The surface that this nanobody covered on its target, a carboxymuconolactone decarboxylase family protein from Actinomycetota, was mostly helical, with aromatic side chains and exposed backbone bordered by charged residues. Every structure and outcome described here was predicted, and none was measured.

Target: MARIELIDRKDGLAPGQARLFDWIVGSRGELVRPFQVLLHAPEQAEHIARLGHVVRFESGLDGADRELAILATGRAHGCDYVWDTHVDLARREGTSPEAIDHLDGEVGDLAPREAAILDMVGELCSVSSVSASTFARVESHLGTEGVVELSILVGYYTLLGYAMASFDACRTPSEE

Starting nanobody: EVQLVESGGGLVQAGGSLRLSCVASGIDISRQAFAWYRQPPGNERDWVATIASKYTMYADSVKGRFTVSRDNAKNTLYLQMNSLEPEDTATYYCWDIDTEIWGQGTLVTVSS

The two are predicted to dock like this:
């Protein structure tokens, strides 16, 4: 059970919060769980929501790479919500079954591109640093702009993960 | 100045179809995400569909019946509504995600 009331309705929200609620639904199709927490701080939530729109929908990263990195970041932080809400999207965007299996603890062959991305996400999330060899491999596949966008994506999903974890909101409700 | 003007609403029998238009001025619709919302009588505004450069999304209540599209040459968004039901009765608005500008709305009434 979350340590905060999850905001899932517009009823009783101030006009600015209600506007932001509608904005997030227009962007995401629903008021996704991180924003059910973050709307308690509406000014900061607005900036985070706008960044997330760019990260998810206006990035130059291929959909398969983007979703792989999201799943990897979610796993690195133990956030079941991120995994459960993105795993089917990752499949639809073309993230390989082998890469998904790898993140799920099974043995799976990774393409060099996938291995490079996963190494970068792992290094960022564990030691907050990217080795020169991992950087070179990722840049060779994604280009400089892609490395910047991947870095931002990892930071964004880490931010969302921390917000949810602080309030015990990372678990997907099984039959809640 | 950005303006969005909806049209195409009217009275239609259940099971019927309507196509709504949203003509944009002062903004290039090819570069941004836009959404359709609806406000049933006496209720709050509900999200219907979103269209962007690489994706479309639909509310569960309209999925399979409604289609959102755009004509970049006419700077116009469309909402094709098929298999209409009385529950679809509402004022329909188009909305620009960047400017947060709303149109003035167009009324759709679905009679049984």
């Amino acid at each position: 059970m979350a340590r905060i009331e999850l905001i899932d309705r517009k009823d009783g929200l101030a006009p600015g919060q209600a506007r932001l609620f509608d904005w997030i639904v227009g962007s995401r199709g629903e008021l996704v769980r991180p924003f059910q927490v973050l709307l308690h701080a509406p000014e900061q939530a607005e900036h985070i929501a706008r960044l997330g729109h760019v990260v998810r929908f206006e990035s130059g990263l291929d959909g398969a790479d983007r979703e792989l990195a999201i799943l990897a970041t979610g796993r690195a932080h133990g956030c079941d919500y991120v995994w459960d809400t993105h795993v089917d999207l990752a499949r639809r965007e073309g993230t390989s079954p082998e890469a998904i299996d790898h993140l799920d603890g099974e043995v799976g062959d990774l393409a060099p591109r996938e291995a490079a991305i996963l190494d970068m996400v792992g290094e960022l999330c564990s030691v907050s640093s990217v080795s020169a060899s991992t950087f070179a491999r990722v840049e060779s596949h994604l280009g400089t702009e892609g490395v910047v966008e991947l870095s931002i994506l990892v930071g964004y999903y880490t931010l969302l993960g921390y917000a949810m974890a602080s309030f015990d909101a990372c678990r997907t409700p099984s039959e809640e | 100045e950005v303006q969005l003007v909806e049209s195409g609403g009217g009275l239609v029998q259940a099971g019927g179809s309507l196509r709504l238009s949203c003509v944009a001025s002062g903004i290039d619709i090819s570069r941004q995400a836009f959404a359709w919302y609806r406000q049933p009588p006496g209720n709050e505004r509900d999200w219907v569909a979103t269209i962007a450069s690489k994706y479309t999304m639909y509310a569960d209540s309209v999925k399979g019946r409604f289609t959102v599209s755009r004509d970049n040459a006419k700077n116009t968004l469309y909402l094709q509504m098929n298999s209409l039901e009385p529950e679809d009765t509402a004022t329909y608005y188009c909305w620009d995600i960047d400017t947060e500008i709303w149109g003035q709305g167009t009324l759709v009434t679905v009679s049984s």

Numbering runs sequentially along each chain, without an antibody scheme. Initially, the binder's framework lay against target residues Asp22 to Gly29, CDR3 covered target Trp23, and CDR2 reached target Phe57. Each mutant was compared with its parent, the best design up to that point.

## Position 57

Met57 to His, in CDR2, scored below the parent. Methionine had rested against target Arg28 and Gly29, whereas histidine met Phe57 instead. A flexible, nonpolar chain may have suited that site better than a polar ring, and methionine stayed.

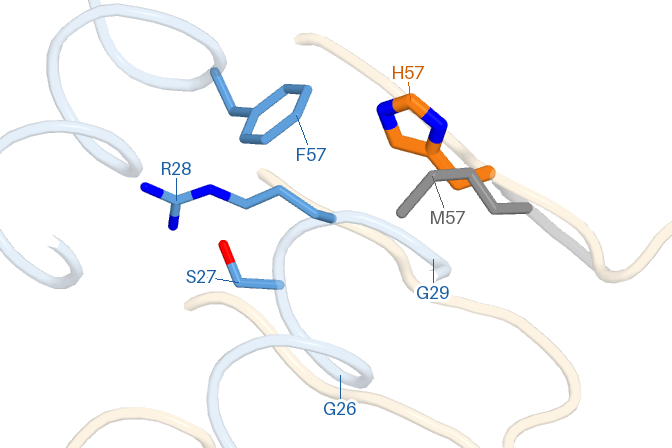
Met57 to His near target Arg28, Gly29 and Phe57, with the old side chain gray, the new one orange and target residues blue. The close-ups each come from a single predicted structure, whose polar contacts are dashed; the discussion ignores those that don't recur across predictions.

## Positions 97 and 100

With Ile97 to Leu and Glu100 to Asp, both in CDR3, the modelled interface improved. Leucine kept target Trp23, exchanged Ser27 and His53 for Gly26, and added a backbone hydrogen bond to Arg50. The shorter aspartate retained salt bridges to target Arg19 and Arg50 while withdrawing from Trp23 and the like-charged Glu46, perhaps easing repulsion. Both mutations were carried forward, their separate contributions unresolved.

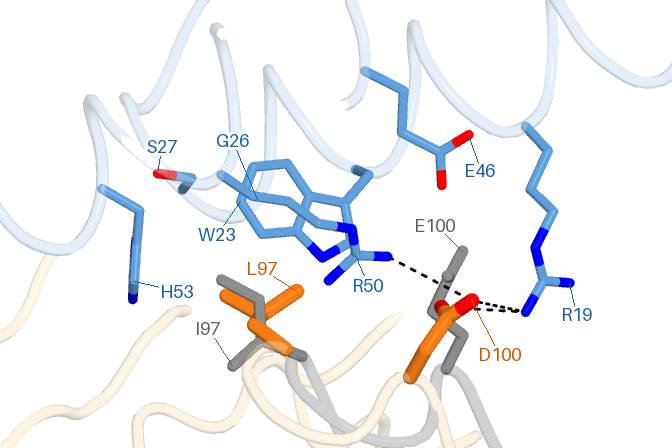
Ile97 to Leu and Glu100 to Asp, with target Arg19, Trp23, Glu46 and Arg50.

## Positions 33 and 97

Ala33 to Phe with Leu97 to Phe was expected to reduce affinity sharply. In CDR1, Phe33 pressed against target His53 and Phe57, while Phe97 lost the backbone bond to target Arg50. The added aromatic contact apparently failed to offset the rearrangement, though either mutation could have been responsible.

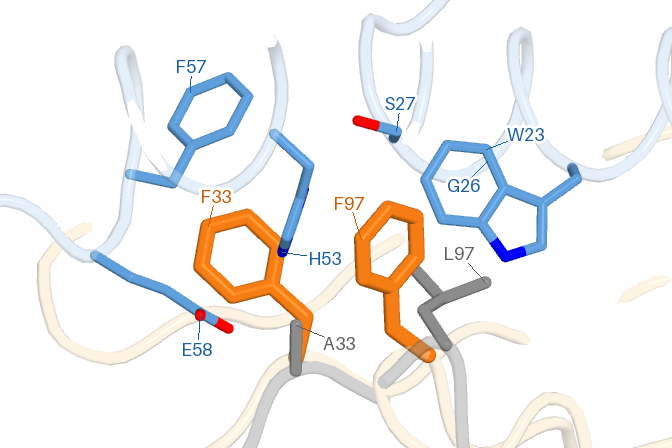
Ala33 to Phe and Leu97 to Phe, with target Trp23, His53 and Phe57.

## Position 31

Arg31 to Lys scored about level with the parent and was not kept. Either basic side chain at this CDR1 position only grazed target Glu58. Elsewhere, the backbone of binder Asp100 gained a hydrogen bond to target Arg19.

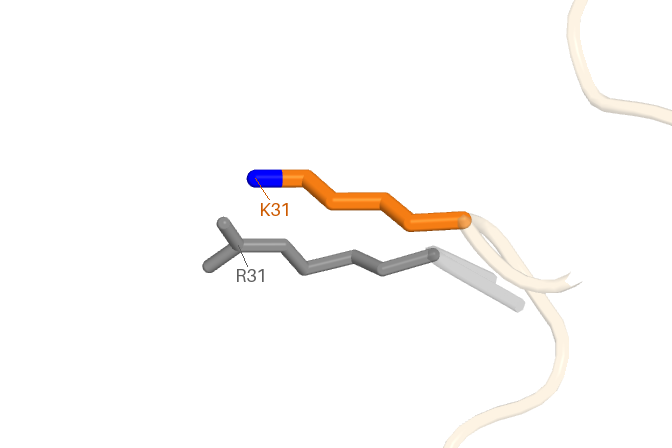
Arg31 to Lys, with no target residue near enough to draw.

## Positions 31 and 55

Arg31 to Asp with Tyr55 to Leu scored far below the parent, and the binder could not be placed reliably. Bringing an acid near target Glu58, or removing the CDR2 ring that lay on target Phe57, might have caused this.

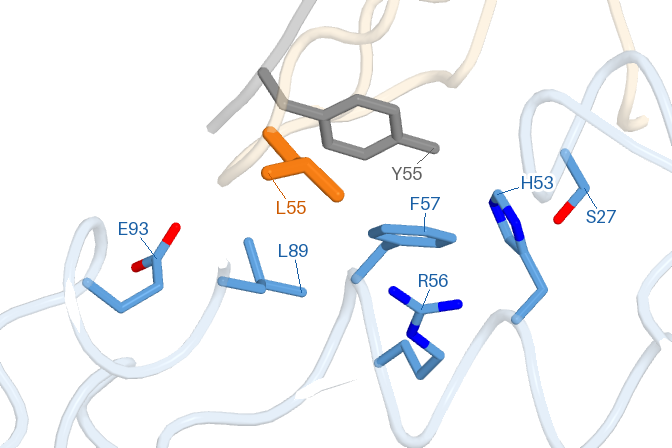
Tyr55 to Leu, with target Arg56, Phe57 and Glu93.

## Positions 35 and 50

On mutation of Ala35 to Phe and Thr50 to Pro, the modelled interface deteriorated severely, leaving no dependable arrangement. Both original residues had faced target Gly26. Phenylalanine may have crowded this close approach, and proline lacks the hydroxyl with which threonine could bond to the glycine's backbone.

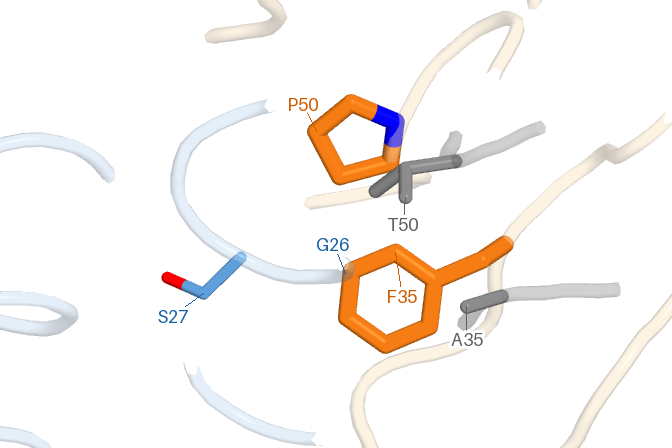
Ala35 to Phe and Thr50 to Pro, with target Gly26 and Ser27.

## Positions 55 and 97

Combining Tyr55 to Val with Leu97 to Phe was expected to reduce affinity greatly. The binder's position became too uncertain to assign contacts. Shrinking the partner of target Phe57 while enlarging that of target Trp23 may have disturbed both aromatic patches.

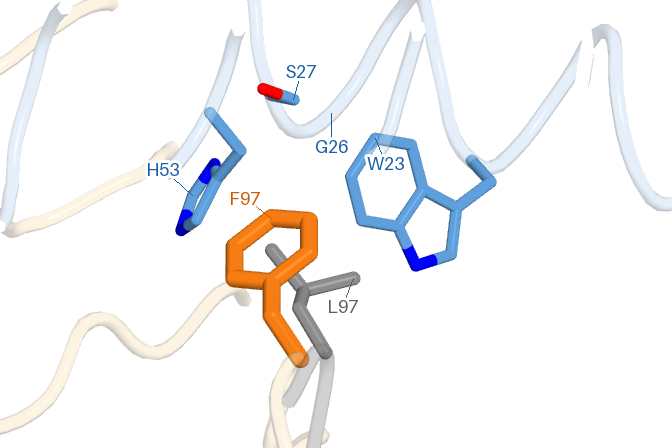
Leu97 to Phe, with target Trp23, Gly26, Ser27 and His53.

## Positions 50 and 98

Thr50 to His with Asp98 to Lys scored far below the parent and gave no trustworthy complex. Lysine could in principle have relieved the repulsion between binder Asp98 and target Glu58. Any such benefit may have been outweighed by a bulky histidine beside target Gly26, but neither mutation was tested alone.

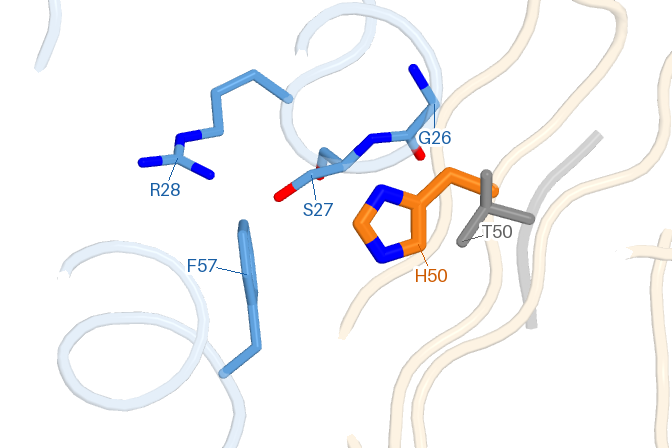
Thr50 to His, with target Gly26, Ser27, Arg28 and Phe57.

## Positions 95 and 97

After Trp95 to Tyr and Leu97 to Tyr, the modelled interface deteriorated drastically, and no clear binding mode emerged. Both parental side chains had leaned on target Trp23. The tyrosines, differently shaped and tipped with hydroxyls, may have fitted poorly around its ring.

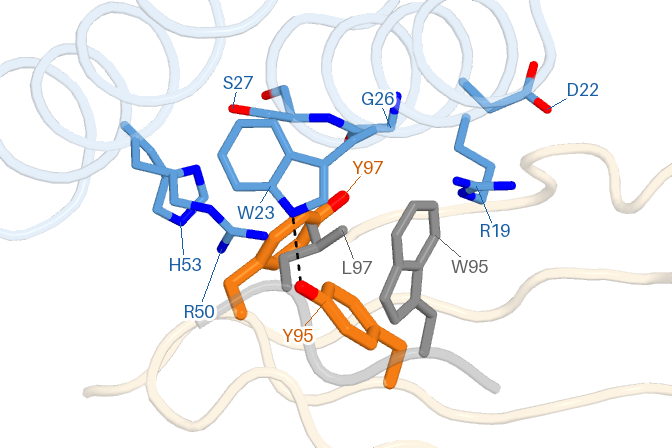
Trp95 to Tyr and Leu97 to Tyr, with target Asp22, Trp23 and Arg50.

## Position 34

Phe34 to Leu scored above the parent and was carried forward. Neither side chain at this CDR1 position touched the target consistently. Binder Asp100 gained a backbone bond to target Arg19, but that bond had accompanied Arg31 to Lys without benefit, so the contacts did not explain the gain.

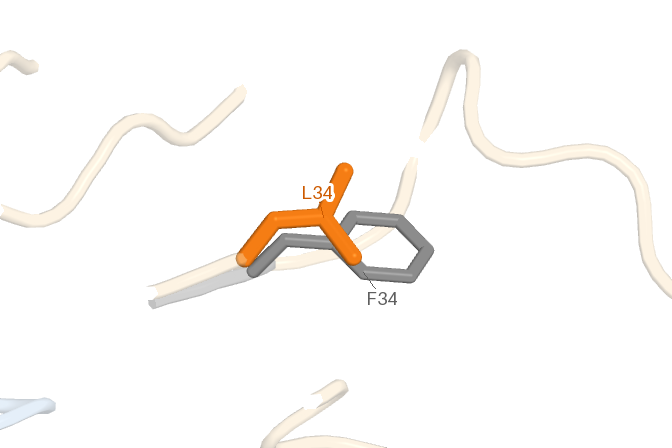
Phe34 to Leu, with no target residue close enough to show.

## Positions 55 and 97 revisited

Tyr55 to Glu with Leu97 to Ile scored far below the new parent. Glutamate formed a salt bridge with target Arg56 and touched Leu89, but gave up Phe57 and a hydrogen bond to Ser27. Isoleucine lost the backbone bonds to target Trp23 and Arg50. The new charge pair seemingly could not compensate for these combined losses.

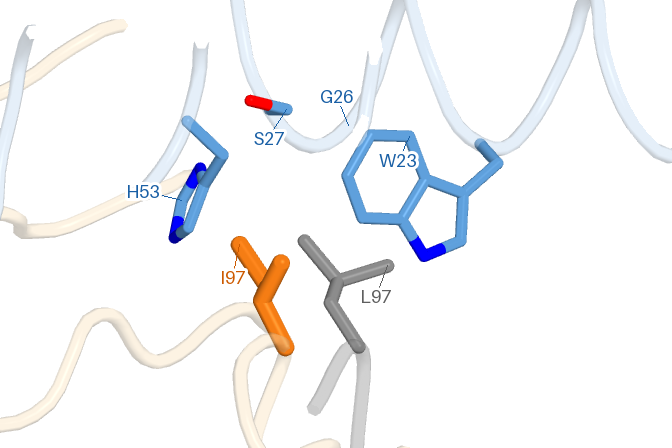
Leu97 to Ile, with target Trp23, Gly26, Ser27 and His53.

## Position 54

Lys54 to Ser, in CDR2, was expected to reduce affinity. Lysine had hydrogen-bonded to the backbone of target Ser59, whereas serine, probably too short to reach, made no lasting contact. Neighbouring binder Tyr55 also lost its bond to target Ser27.

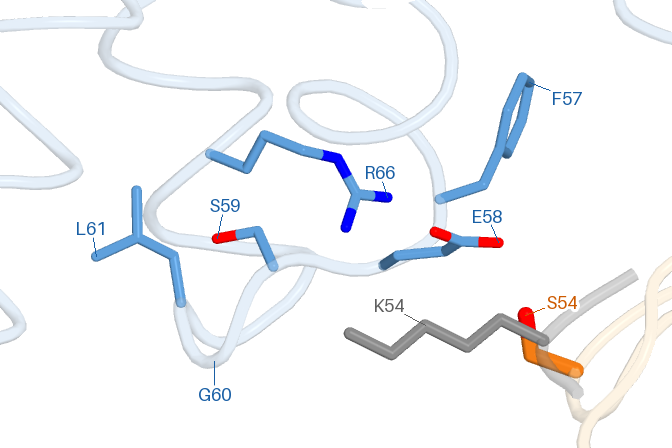
Lys54 to Ser, with target Phe57, Glu58, Ser59 and Arg66.

## Positions 28 and 33

Asp28 to Thr with Ala33 to Ser left predicted affinity essentially unchanged, and neither CDR1 mutation was retained. Position 28 had no stable target contact before or after. Ser33 formed hydrogen bonds to target His53 and Glu58, which perhaps only repaid the cost of displacing water from these groups.

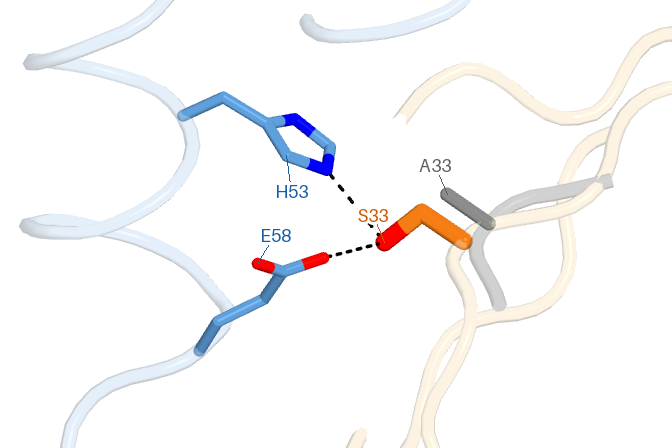
Ala33 to Ser, with target His53 and Glu58.

## Positions 29 and 52

With Ile29 to Val and Ala52 to Val, the modelled interface improved, and this mutant became the parent. Position 29 remained out of regular contact, but Val52 in CDR2 reached target Phe57. Nearby, binder Lys54 traded target Ser59 for a salt bridge with Glu93, and binder Tyr55 traded target Ser27 for hydrogen bonds to Arg66 and Glu93. Modest nonpolar bulk may have reseated the loop, although a contribution from Val29 could not be excluded.

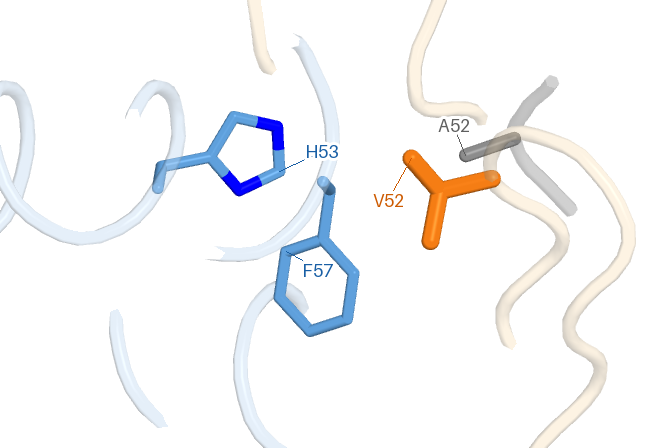
Ala52 to Val, with target His53 and Phe57.

## Position 100

Reverting Asp100 to Glu gave a mutant that scored below the parent. Aspartate by now paired only with target Arg19. Glutamate also reached Arg50 and Trp23, but again approached target Glu46, while binder Trp95 and Leu97 lost contact with target Asp22 and Gly26, respectively. Repulsion or the altered CDR3 packing may have outweighed the added salt bridge.

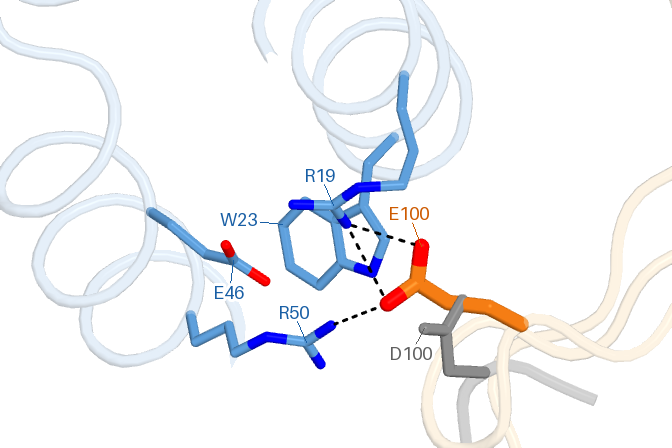
Asp100 to Glu, with target Arg19, Trp23, Glu46 and Arg50.

## Positions 95 and 97 revisited

Trp95 to Phe together with Leu97 to Phe was expected to reduce affinity. Both rings still met target Trp23, but position 95 lost Arg19 and Asp22, and position 97 lost its backbone bonds. The salt bridge from binder Asp100 to target Arg19 also disappeared, suggesting that covering Trp23 was not sufficient by itself.

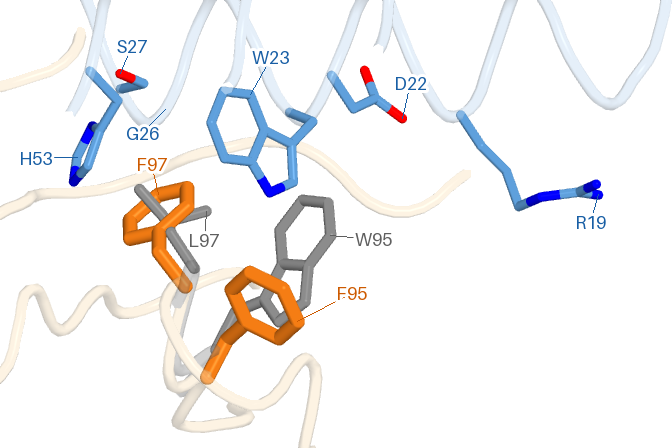
Trp95 to Phe and Leu97 to Phe, with target Arg19, Asp22, Trp23 and Gly26.

## The resulting design

The best design combined Ile29 to Val, Phe34 to Leu, Ala52 to Val, Ile97 to Leu and Glu100 to Asp. It scored far above the starting nanobody, with a confidently predicted interface.

Final nanobody: EVQLVESGGGLVQAGGSLRLSCVASGIDVSRQALAWYRQPPGNERDWVATIVSKYTMYADSVKGRFTVSRDNAKNTLYLQMNSLEPEDTATYYCWDLDTDIWGQGTLVTVSS

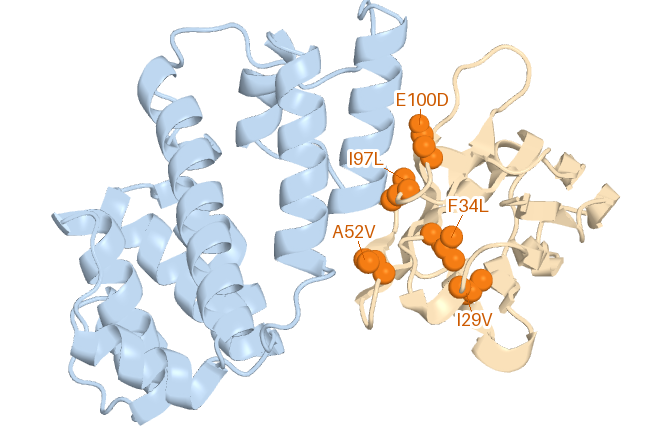
The final complex, with the target pale blue, the binder pale orange and side chains that differ from the start as orange spheres.

Around target Trp23, the predictions favored a large aromatic residue at binder position 95 and an aliphatic one at 97, specifically tryptophan and leucine. At 100 they preferred a short acid that reached target Arg19 while avoiding Glu46. Around target Phe57, they favored a compact nonpolar Val52 and an aromatic, hydrogen-bonding Tyr55, with the long, basic Lys54 extending to target Glu93. Binder Tyr37, Trp47, Thr50 and the flexible Met57 covered the stretch around target Gly26, although Tyr37 and Trp47 were never varied.

Single mutations argued against Ser54, His57 and Glu100 in the binder. The predictions also disfavored rings at 33, 35 or 97 and replacement of Thr50, Tyr55 or Trp95, though only on the evidence of paired mutations. Overall, they favored small adjustments of size and shape that preserved each side chain's chemical character.